# Tuning an antibody Fv against a DUF4160 protein

The surface this antibody covers combines a helix, bearing both hydrophobic and charged side chains, with neighbouring strands and loops. The target is a DUF4160 domain-containing protein from Bacteroidota. Every structure and outcome here is predicted by a model, with no binding measured.

Target sequence: MFSYALLEPGCYYLIQEKENAPLMMVHISVASDYCMYVCKYGEEEVMEWKKKTDPIFDIIELLSDNVVRDWQEVYNSTQDTYDYEEDEE

Starting Fv: VH: QVQLVESGGGLIQPGGSLRLSCAVSGFTLINQVMTWVRQAPGKGLEWVSVILLYGITRYADSVVGRFTISRDNSKNTLYLQMNSLRAEDTAVYYCASPKQYWRFRISFAYWGQGTLVTVSS VL: DIQMTQSPSTLSASVGDRVTITCRASQSISNELAWYQQKPGKAPKLLIYDATSLQSGVPSRFSGSGSGTEFTLTISSLQPDDFATYYCQQYYSLFRYTFGQGTKVDIK

The predicted pose of the binder on its target:
Amino acid sequence: MFSYALLEPGCYYLIQEKENAPLMMVHISVASDYCMYVCKYGEEEVMEWKKKTDPIFDIIELLSDNVVRDWQEVYNSTQDTYDYEEDEE
Amino acid sequence: QVQLVESGGGLIQPGGSLRLSCAVSGFTLINQVMTWVRQAPGKGLEWVSVILLYGITRYADSVVGRFTISRDNSKNTLYLQMNSLRAEDTAVYYCASPKQYWRFRISFAYWGQGTLVTVSS
Amino acid sequence: DIQMTQSPSTLSASVGDRVTITCRASQSISNELAWYQQKPGKAPKLLIYDATSLQSGVPSRFSGSGSGTEFTLTISSLQPDDFATYYCQQYYSLFRYTFGQGTKVDIK
Repeated sequence: MFSYALLEPGCYYLIQEKENAPLMMVHISVASDYCMYVCKYGEEEVMEWKKKTDPIFDIIELLSDNVVRDWQEVYNSTQDTYDYEEDEE
Repeated sequence: QVQLVESGGGLIQPGGSLRLSCAVSGFTLINQVMTWVRQAPGKGLEWVSVILLYGITRYADSVVGRFTISRDNSKNTLYLQMNSLRAEDTAVYYCASPKQYWRFRISFAYWGQGTLVTVSS
Repeated sequence: DIQMTQSPSTLSASVGDRVTITCRASQSISNELAWYQQKPGKAPKLLIYDATSLQSGVPSRFSGSGSGTEFTLTISSLQPDDFATYYCQQYYSLFRYTFGQGTKVDIK
């Protein structure tokens, strides 16, 4: 069992937060004495505070810039809504 | 040990529908990039579709709008729903998977044995 | 899409010959290229990944070279088991994986 305390600010990791959960890219934005502000790239991009003691089931990989770029491209591949009449569906 | 087994192929008339299955053992689908690749008789390999983490899907232009890739994590099974079938969809269909299951720029290390789909009047 | 062109389309060679198959990409794909072997009635088998890296369990007579737009698969001493069709595949484009048209190797 791991925790968010093991993750370095400024880095991207591929983690499994809970047993049998999908793998997820996380970005560690900033850290305080007891908490970290993280961006979680699951089904949606979610930014939240985590306690450094919050558990992580598995830390799969510290991601390199190339791998991060590929993951970001997947998330950015959803095109903006086409808006030729300012009509939202 | 990783094993991929396709099924559901057969003979169908143009305009018909067919669902292919790929039974997976040796890893859990929820964390896996999975793909369909097809091969028309006597022809080369053609990528068809991919499913990523979180249900993100992509398709070749030749099948987009007609084919749907999906998975059932409780059955550890990948599907390809094929609608509005055409004669040019006649092929052996393979499911395939990379060894590094969370990466997208990678070759396909695991392949099933394939299932034949024939679209003919 | 990135087009992959193989040459030759077919070749005939004797056991023990050195065989070379070329794959050309329509644009640079860095080293993100794989080689597959396929025997009749069987699924493709990965031989080489990242242009030059030998997949586990593949005989050392197989090797890959090249980068950018030109790539080569070499069989240093052709064996009877090497009768097959060989495909290159690029994975430089996310979600637009393309294969070469194949090279059939006949043993005589």

Numbering is sequential along each chain. Binder residues are marked VH or VL, and unmarked residues belong to the target. Each round is judged against the parent sequence, the best design so far.

## Round 1

Q: What happens when VH I56K and VH I106G are made together?

A: The pair performs about like the parent sequence in silico and is not kept. In CDR-H2, VH I56 rests against V74. Lysine retains that contact, reaches Y75 and hydrogen-bonds to the E43 backbone. VH 106, in CDR-H3, has no steady contact either way. The pose shifts, with gains and losses elsewhere that may cancel out.

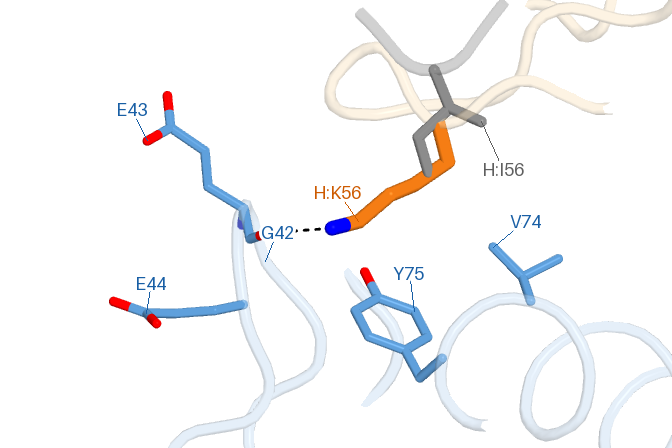
VH I56K is shown near E43, V74 and Y75, with the old side chain gray, the new one orange and target residues blue. In every panel, a dashed line is a polar contact in that particular model; the text counts only contacts that most of the models share.

## Round 2

Q: How does VH W102M, in CDR-H3, fare?

A: It is predicted to bind more weakly and is dropped. The tryptophan lies against L14, L23 and I60, whereas the methionine variant cannot be placed reliably. A slim, flexible chain probably covers this hydrophobic patch less well than a broad ring.

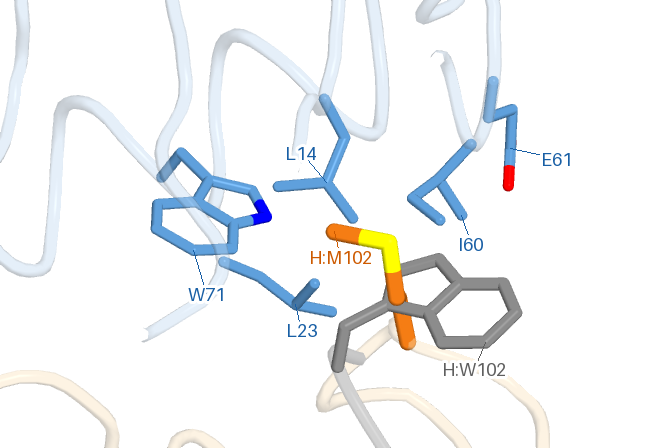
VH W102M is drawn with L14, L23 and I60.

## Round 3

Q: What does VH I106G do alongside VL L94S?

A: The pair outperforms in silico and becomes the parent sequence. In CDR-L3, VL L94 sits against the acidic D70 and E73. Serine stays there and hydrogen-bonds to both, plausibly a better match for carboxylates. VH G106 still makes no steady contact, but the pose shifts, and VH Y101 trades L23 for V67 and a hydrogen bond to D70. This round alone cannot apportion the credit.

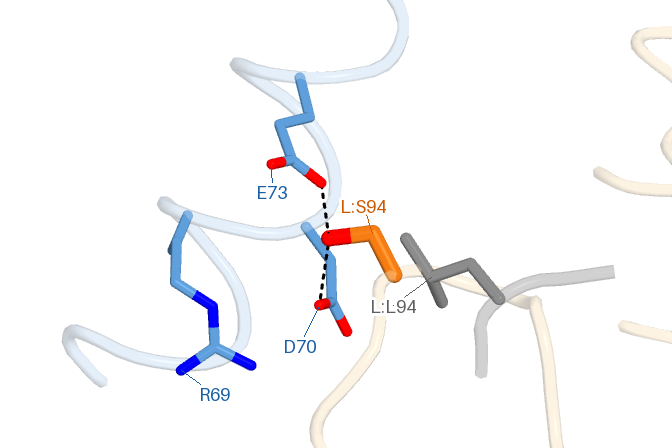
VL L94S appears beside R69, D70 and E73.

## Round 4

Q: What follows from VH I30T with VL Y91N?

A: The variant is far less likely to bind, by the model, and is discarded. VH I30, in CDR-H1, leans on P22, while VL Y91, in CDR-L3, only grazes R69. No dependable complex emerges after the swaps. Lost hydrophobic cover or altered loop support could be responsible.

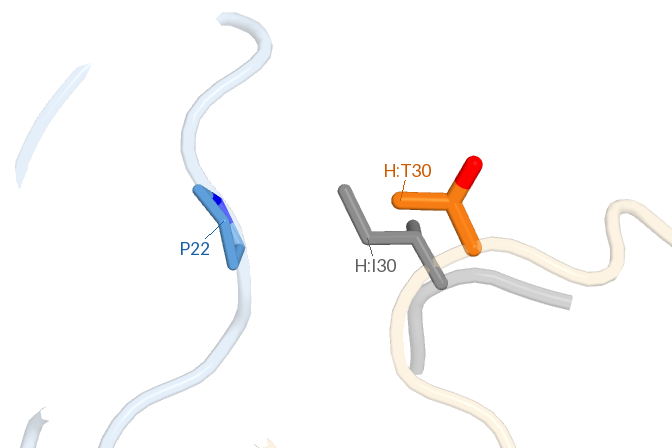
VH I30T is shown next to P22.

## Round 5

Q: Does VH L53T, in CDR-H2, change anything?

A: Predicted binding is about unchanged, so the parent sequence stays. Leucine nestles against L23 and W71, which the shorter threonine merely brushes. VH Y54 gains M24 but loses its hydrogen bond to the L23 backbone, and VL S94 loses its bond to E73. None of the lost interactions seems essential.

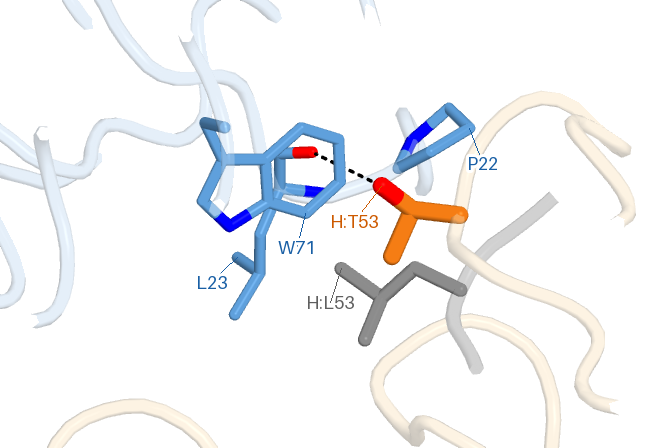
VH L53T is drawn with P22, L23 and W71.

## Round 6

Q: How does the Fv respond to VL Y91L and VL S94L?

A: These swaps are predicted to destabilize the complex and are set aside. They remove the ring near R69 and the hydroxyl that bonds to D70 and E73, leaving the docking uncertain. Leucines may suit this charged stretch poorly, though neither swap is tested alone.

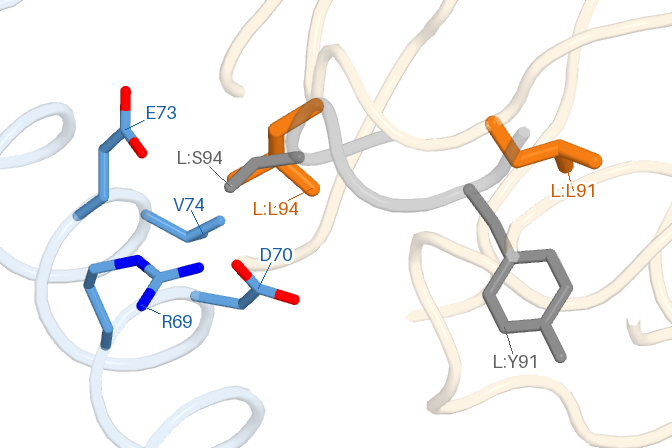
VL S94L and VL Y91L appear near R69, D70 and E73.

## Round 7

Q: What is the effect of VL F95Y, in CDR-L3?

A: It underperforms in silico and is not retained. Both rings contact D70 and V74, but with tyrosine, VL S94 loses D70 and VH Y101 loses V67. The added hydroxyl finds no hydrogen-bond partner on the target and may nudge its neighbours out of position.

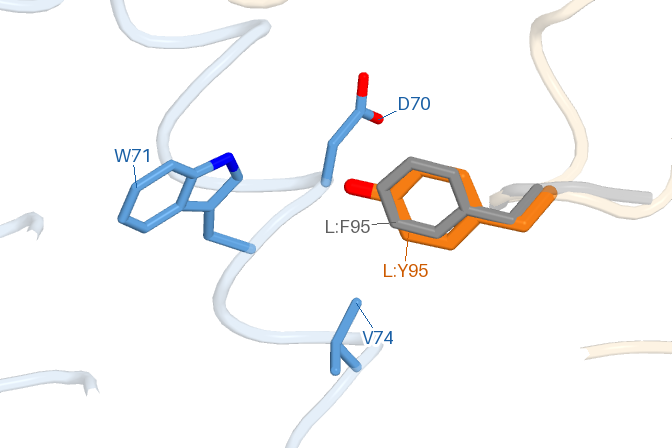
VL F95Y is shown with D70, W71 and V74.

## Round 8

Q: What comes of pairing VH Y101W with VH W102L?

A: The model predicts much weaker binding, and the pair is dropped. In the parent sequence, VH Y101 contacts V67 and W71 and hydrogen-bonds to D70, while VH W102 covers L14. The variant has no trustworthy placement. Round 2 makes the loss of the ring at VH 102 the likelier cause.

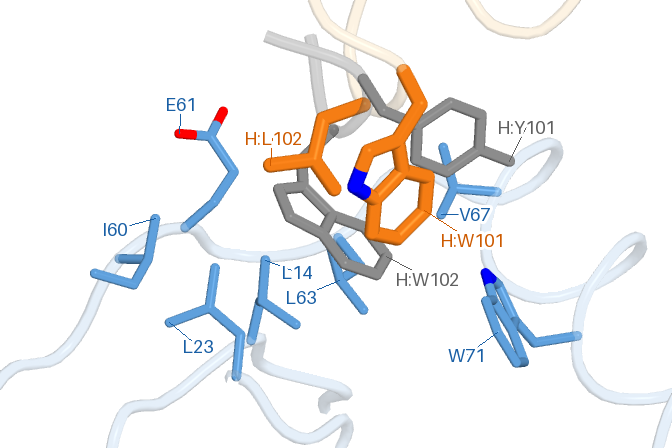
VH W102L and VH Y101W are drawn among L14, L23, V67 and W71.

## Round 9

Q: Where do VH R105Y and VL S94T lead?

A: Together they underperform heavily in silico and are not kept. VH R105, in CDR-H3, runs along N66 and V67 and forms a salt bridge with D70, despite the like charge of R69 nearby. Tyrosine cannot supply that charge, and threonine adds a methyl group where VL S94 meets D70 and E73. With the binding mode unresolved, either could be at fault.

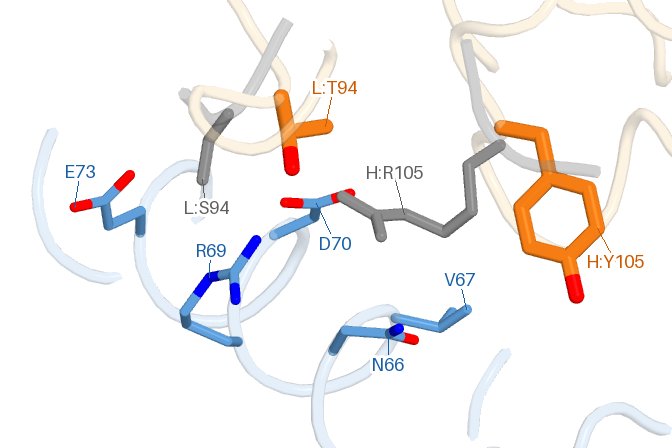
VH R105Y and VL S94T appear beside N66, V67, D70 and E73.

## Round 10

Q: How do VH W102F and VH R103H fare together?

A: They are predicted to destabilize the complex greatly, so the parent sequence stands. The ring over L14 shrinks, and the arginine that pairs with E61 becomes a shorter, mostly neutral histidine. No reliable structure results to show which loss matters.

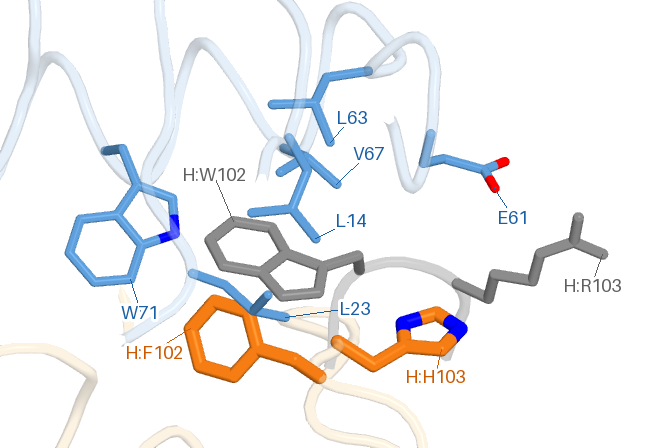
VH W102F and VH R103H are shown near L14, L23 and E61.

## Round 11

Q: What does VH Y54L do in CDR-H2?

A: By the model, it is less likely to bind, and it is discarded. Tyrosine lies along G42 and E43 and hydrogen-bonds to the L23 backbone. Leucine keeps only G42, and VH L53 also loses L23. Round 5 gives up the same hydrogen bond without a clear cost, so the ring's broad surface probably matters too.

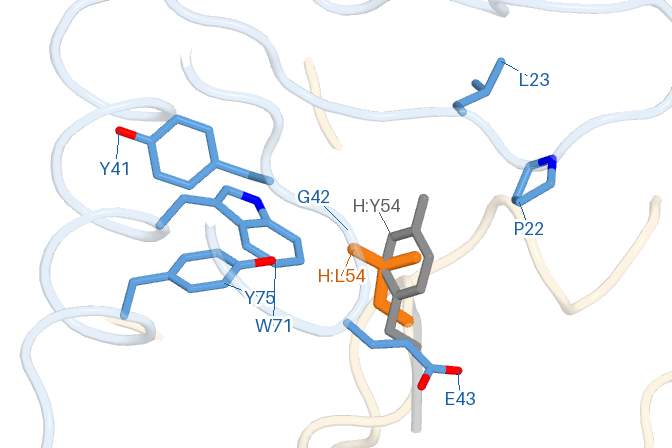
VH Y54L is drawn with L23, G42 and E43.

## Round 12

Q: What happens with VH Y54W and VH W102F?

A: The variant is about level with the parent sequence in silico and does not replace it. VH W54 keeps the L23 backbone bond and spreads over M24, Y41, G42 and W71. VH F102 retains L14 and adds L63 and V67. Both sites thus accept another aromatic in this combination. Either VH W54 compensates for the smaller ring, or round 10's setback owes much to VH R103H.

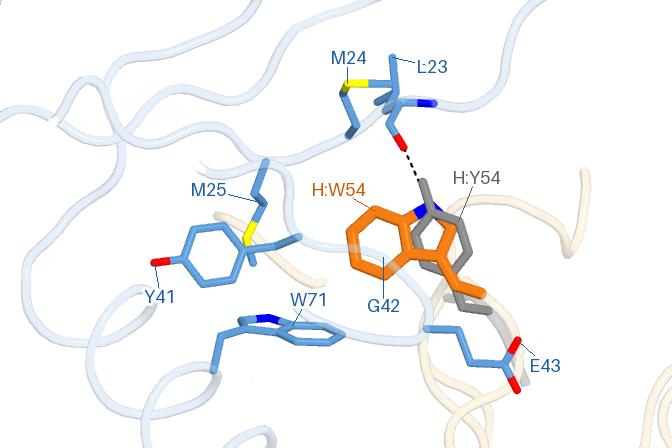
VH Y54W appears among L23, M24, Y41, G42 and W71.

## Round 13

Q: What results from VH R105H plus VL E32G?

A: Binding is predicted to be far weaker, and neither swap is kept. VH R105 pairs with D70, and VL E32, in CDR-L1, pairs with R69. With both charges essentially gone, the model cannot settle on a complex. This suggests that charge matching along the helix matters, without singling out either bridge.

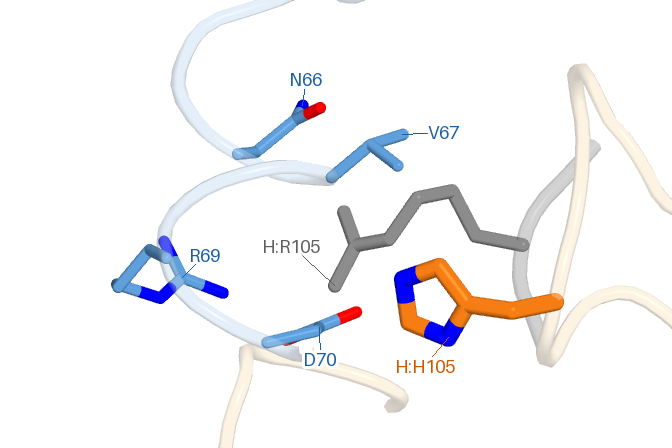
VH R105H is shown beside N66, V67, R69 and D70.

## Round 14

Q: And if VH Y54L is combined with VL E32R?

A: The combination falls far below the parent sequence in silico and is dropped. Besides losing the tyrosine at L23, G42 and E43, it replaces the acidic partner of R69 with a positive charge. The docking becomes uncertain. Since VH Y54L alone costs less, repulsion from R69 plausibly adds to the damage.

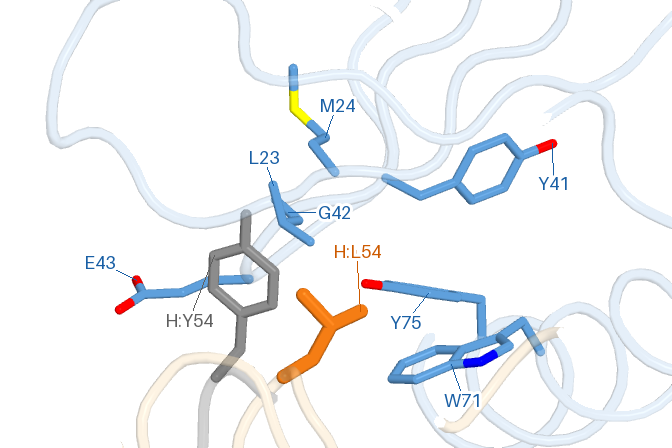
VH Y54L is drawn near L23, Y41, G42 and E43.

## Round 15

Q: How does VH I56N do with VL F95G?

A: This design is much less likely to bind, by the model, and is set aside. VH I56 and VL F95 both cover V74, and the phenylalanine also meets D70. The variant yields no credible placement, perhaps because asparagine and glycine leave this hydrophobic spot bare.

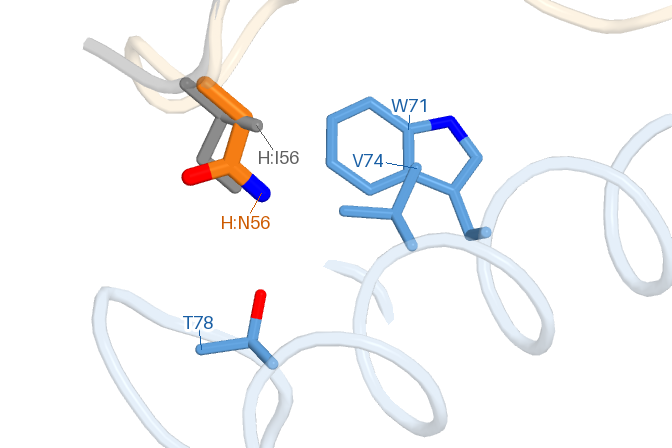
VH I56N appears with W71, V74 and T78.

## Round 16

Q: What does VH I56K do by itself?

A: It is predicted to bind more tightly and becomes the parent sequence. Lysine's long hydrocarbon stem appears to stand in for isoleucine at V74, while the residue adds Y75 and a hydrogen bond to the E43 backbone. VL S94 loses its bond to E73. This design differs from the round 1 variant only by VL L94S, so that serine evidently helps in this setting.

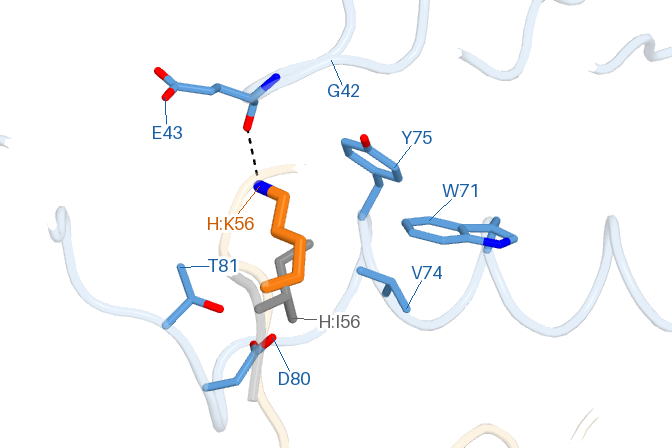
VH I56K is shown beside E43, V74 and Y75.

## Round 17

Q: What is the effect of VH Y101D?

A: The swap is predicted to destabilize the complex severely and is dropped. Tyrosine lies across V67, D70 and W71 and hydrogen-bonds to D70, whereas the aspartate variant cannot be docked with confidence. It probably both strips away hydrophobic contact and sets one negative charge against another.

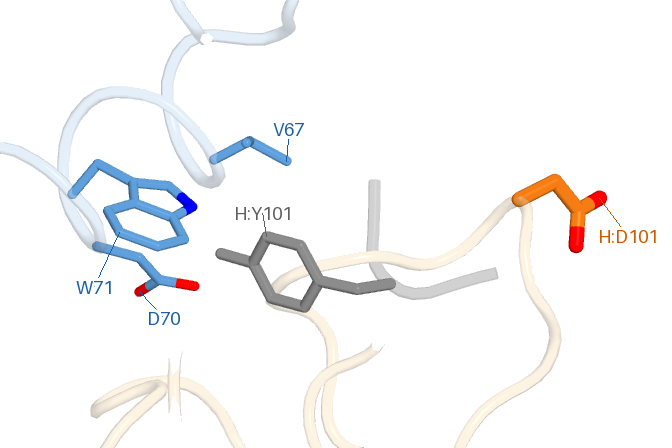
VH Y101D is drawn with V67, D70 and W71.

## Round 18

Q: What happens when VH Y101W is paired with VH R103K?

A: The pair outperforms by a wide margin in silico and becomes the parent sequence. Tryptophan gives up the D70 hydrogen bond but spans L14, V67 and W71. Lysine loses the E61 salt bridge and has no steady target contact. Broader hydrophobic cover is a plausible reason for the gain, though neither swap is isolated. The result also suggests that VH W102L drives the loss in round 8, and that losing the E61 bridge does not fully explain round 10.

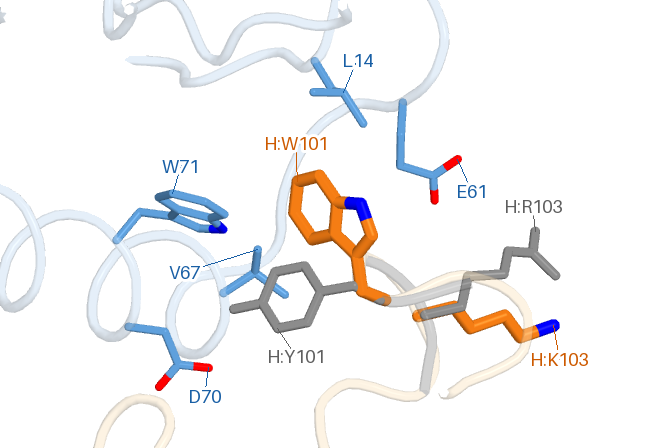
VH Y101W and VH R103K appear near L14, E61, V67, D70 and W71.

## The resulting design

The best design carries VH I56K, VH Y101W, VH R103K, VH I106G and VL L94S. It far outperforms the starting Fv in silico, and its interface is modelled with confidence.

Final Fv: VH: QVQLVESGGGLIQPGGSLRLSCAVSGFTLINQVMTWVRQAPGKGLEWVSVILLYGKTRYADSVVGRFTISRDNSKNTLYLQMNSLRAEDTAVYYCASPKQWWKFRGSFAYWGQGTLVTVSS VL: DIQMTQSPSTLSASVGDRVTITCRASQSISNELAWYQQKPGKAPKLLIYDATSLQSGVPSRFSGSGSGTEFTLTISSLQPDDFATYYCQQYYSSFRYTFGQGTKVDIK

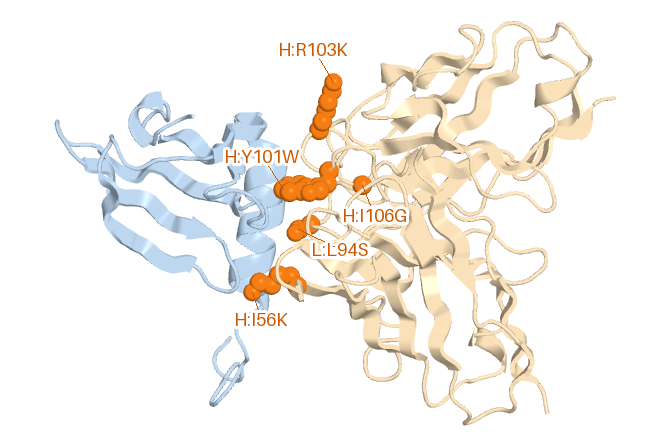
The whole final complex is shown with the target pale blue, the binder pale orange and the side chains that differ from the start as orange spheres.

## What this target wants

The predictions favor large aromatics at VH 101 and VH 102, over the hydrophobic surface formed by L14, L23, I60, V67 and W71. Tryptophan at both does best, with lysine at VH 103 and no need for an E61 salt bridge. VH 54 suits an aromatic that can hydrogen-bond to the L23 backbone. Around V74, the model favors phenylalanine at VL 95 and lysine at VH 56, which also reaches the E43 backbone.

Along the charged face of the helix, the favored arrangement is VH R105 opposite D70, VL E32 opposite R69, and a small serine at VL 94 beside D70 and E73. Evidence for these comes from paired swaps, as does the case for keeping VH I30 and VL Y91.

The predictions argue against non-aromatic replacements at VH 54, VH 101 or VH 102, an added hydroxyl at VL 95, and stripping the hydrophobic cover from V74. They also disfavor an acid at VH 101 beside D70 and a positive charge at VL 32 facing R69.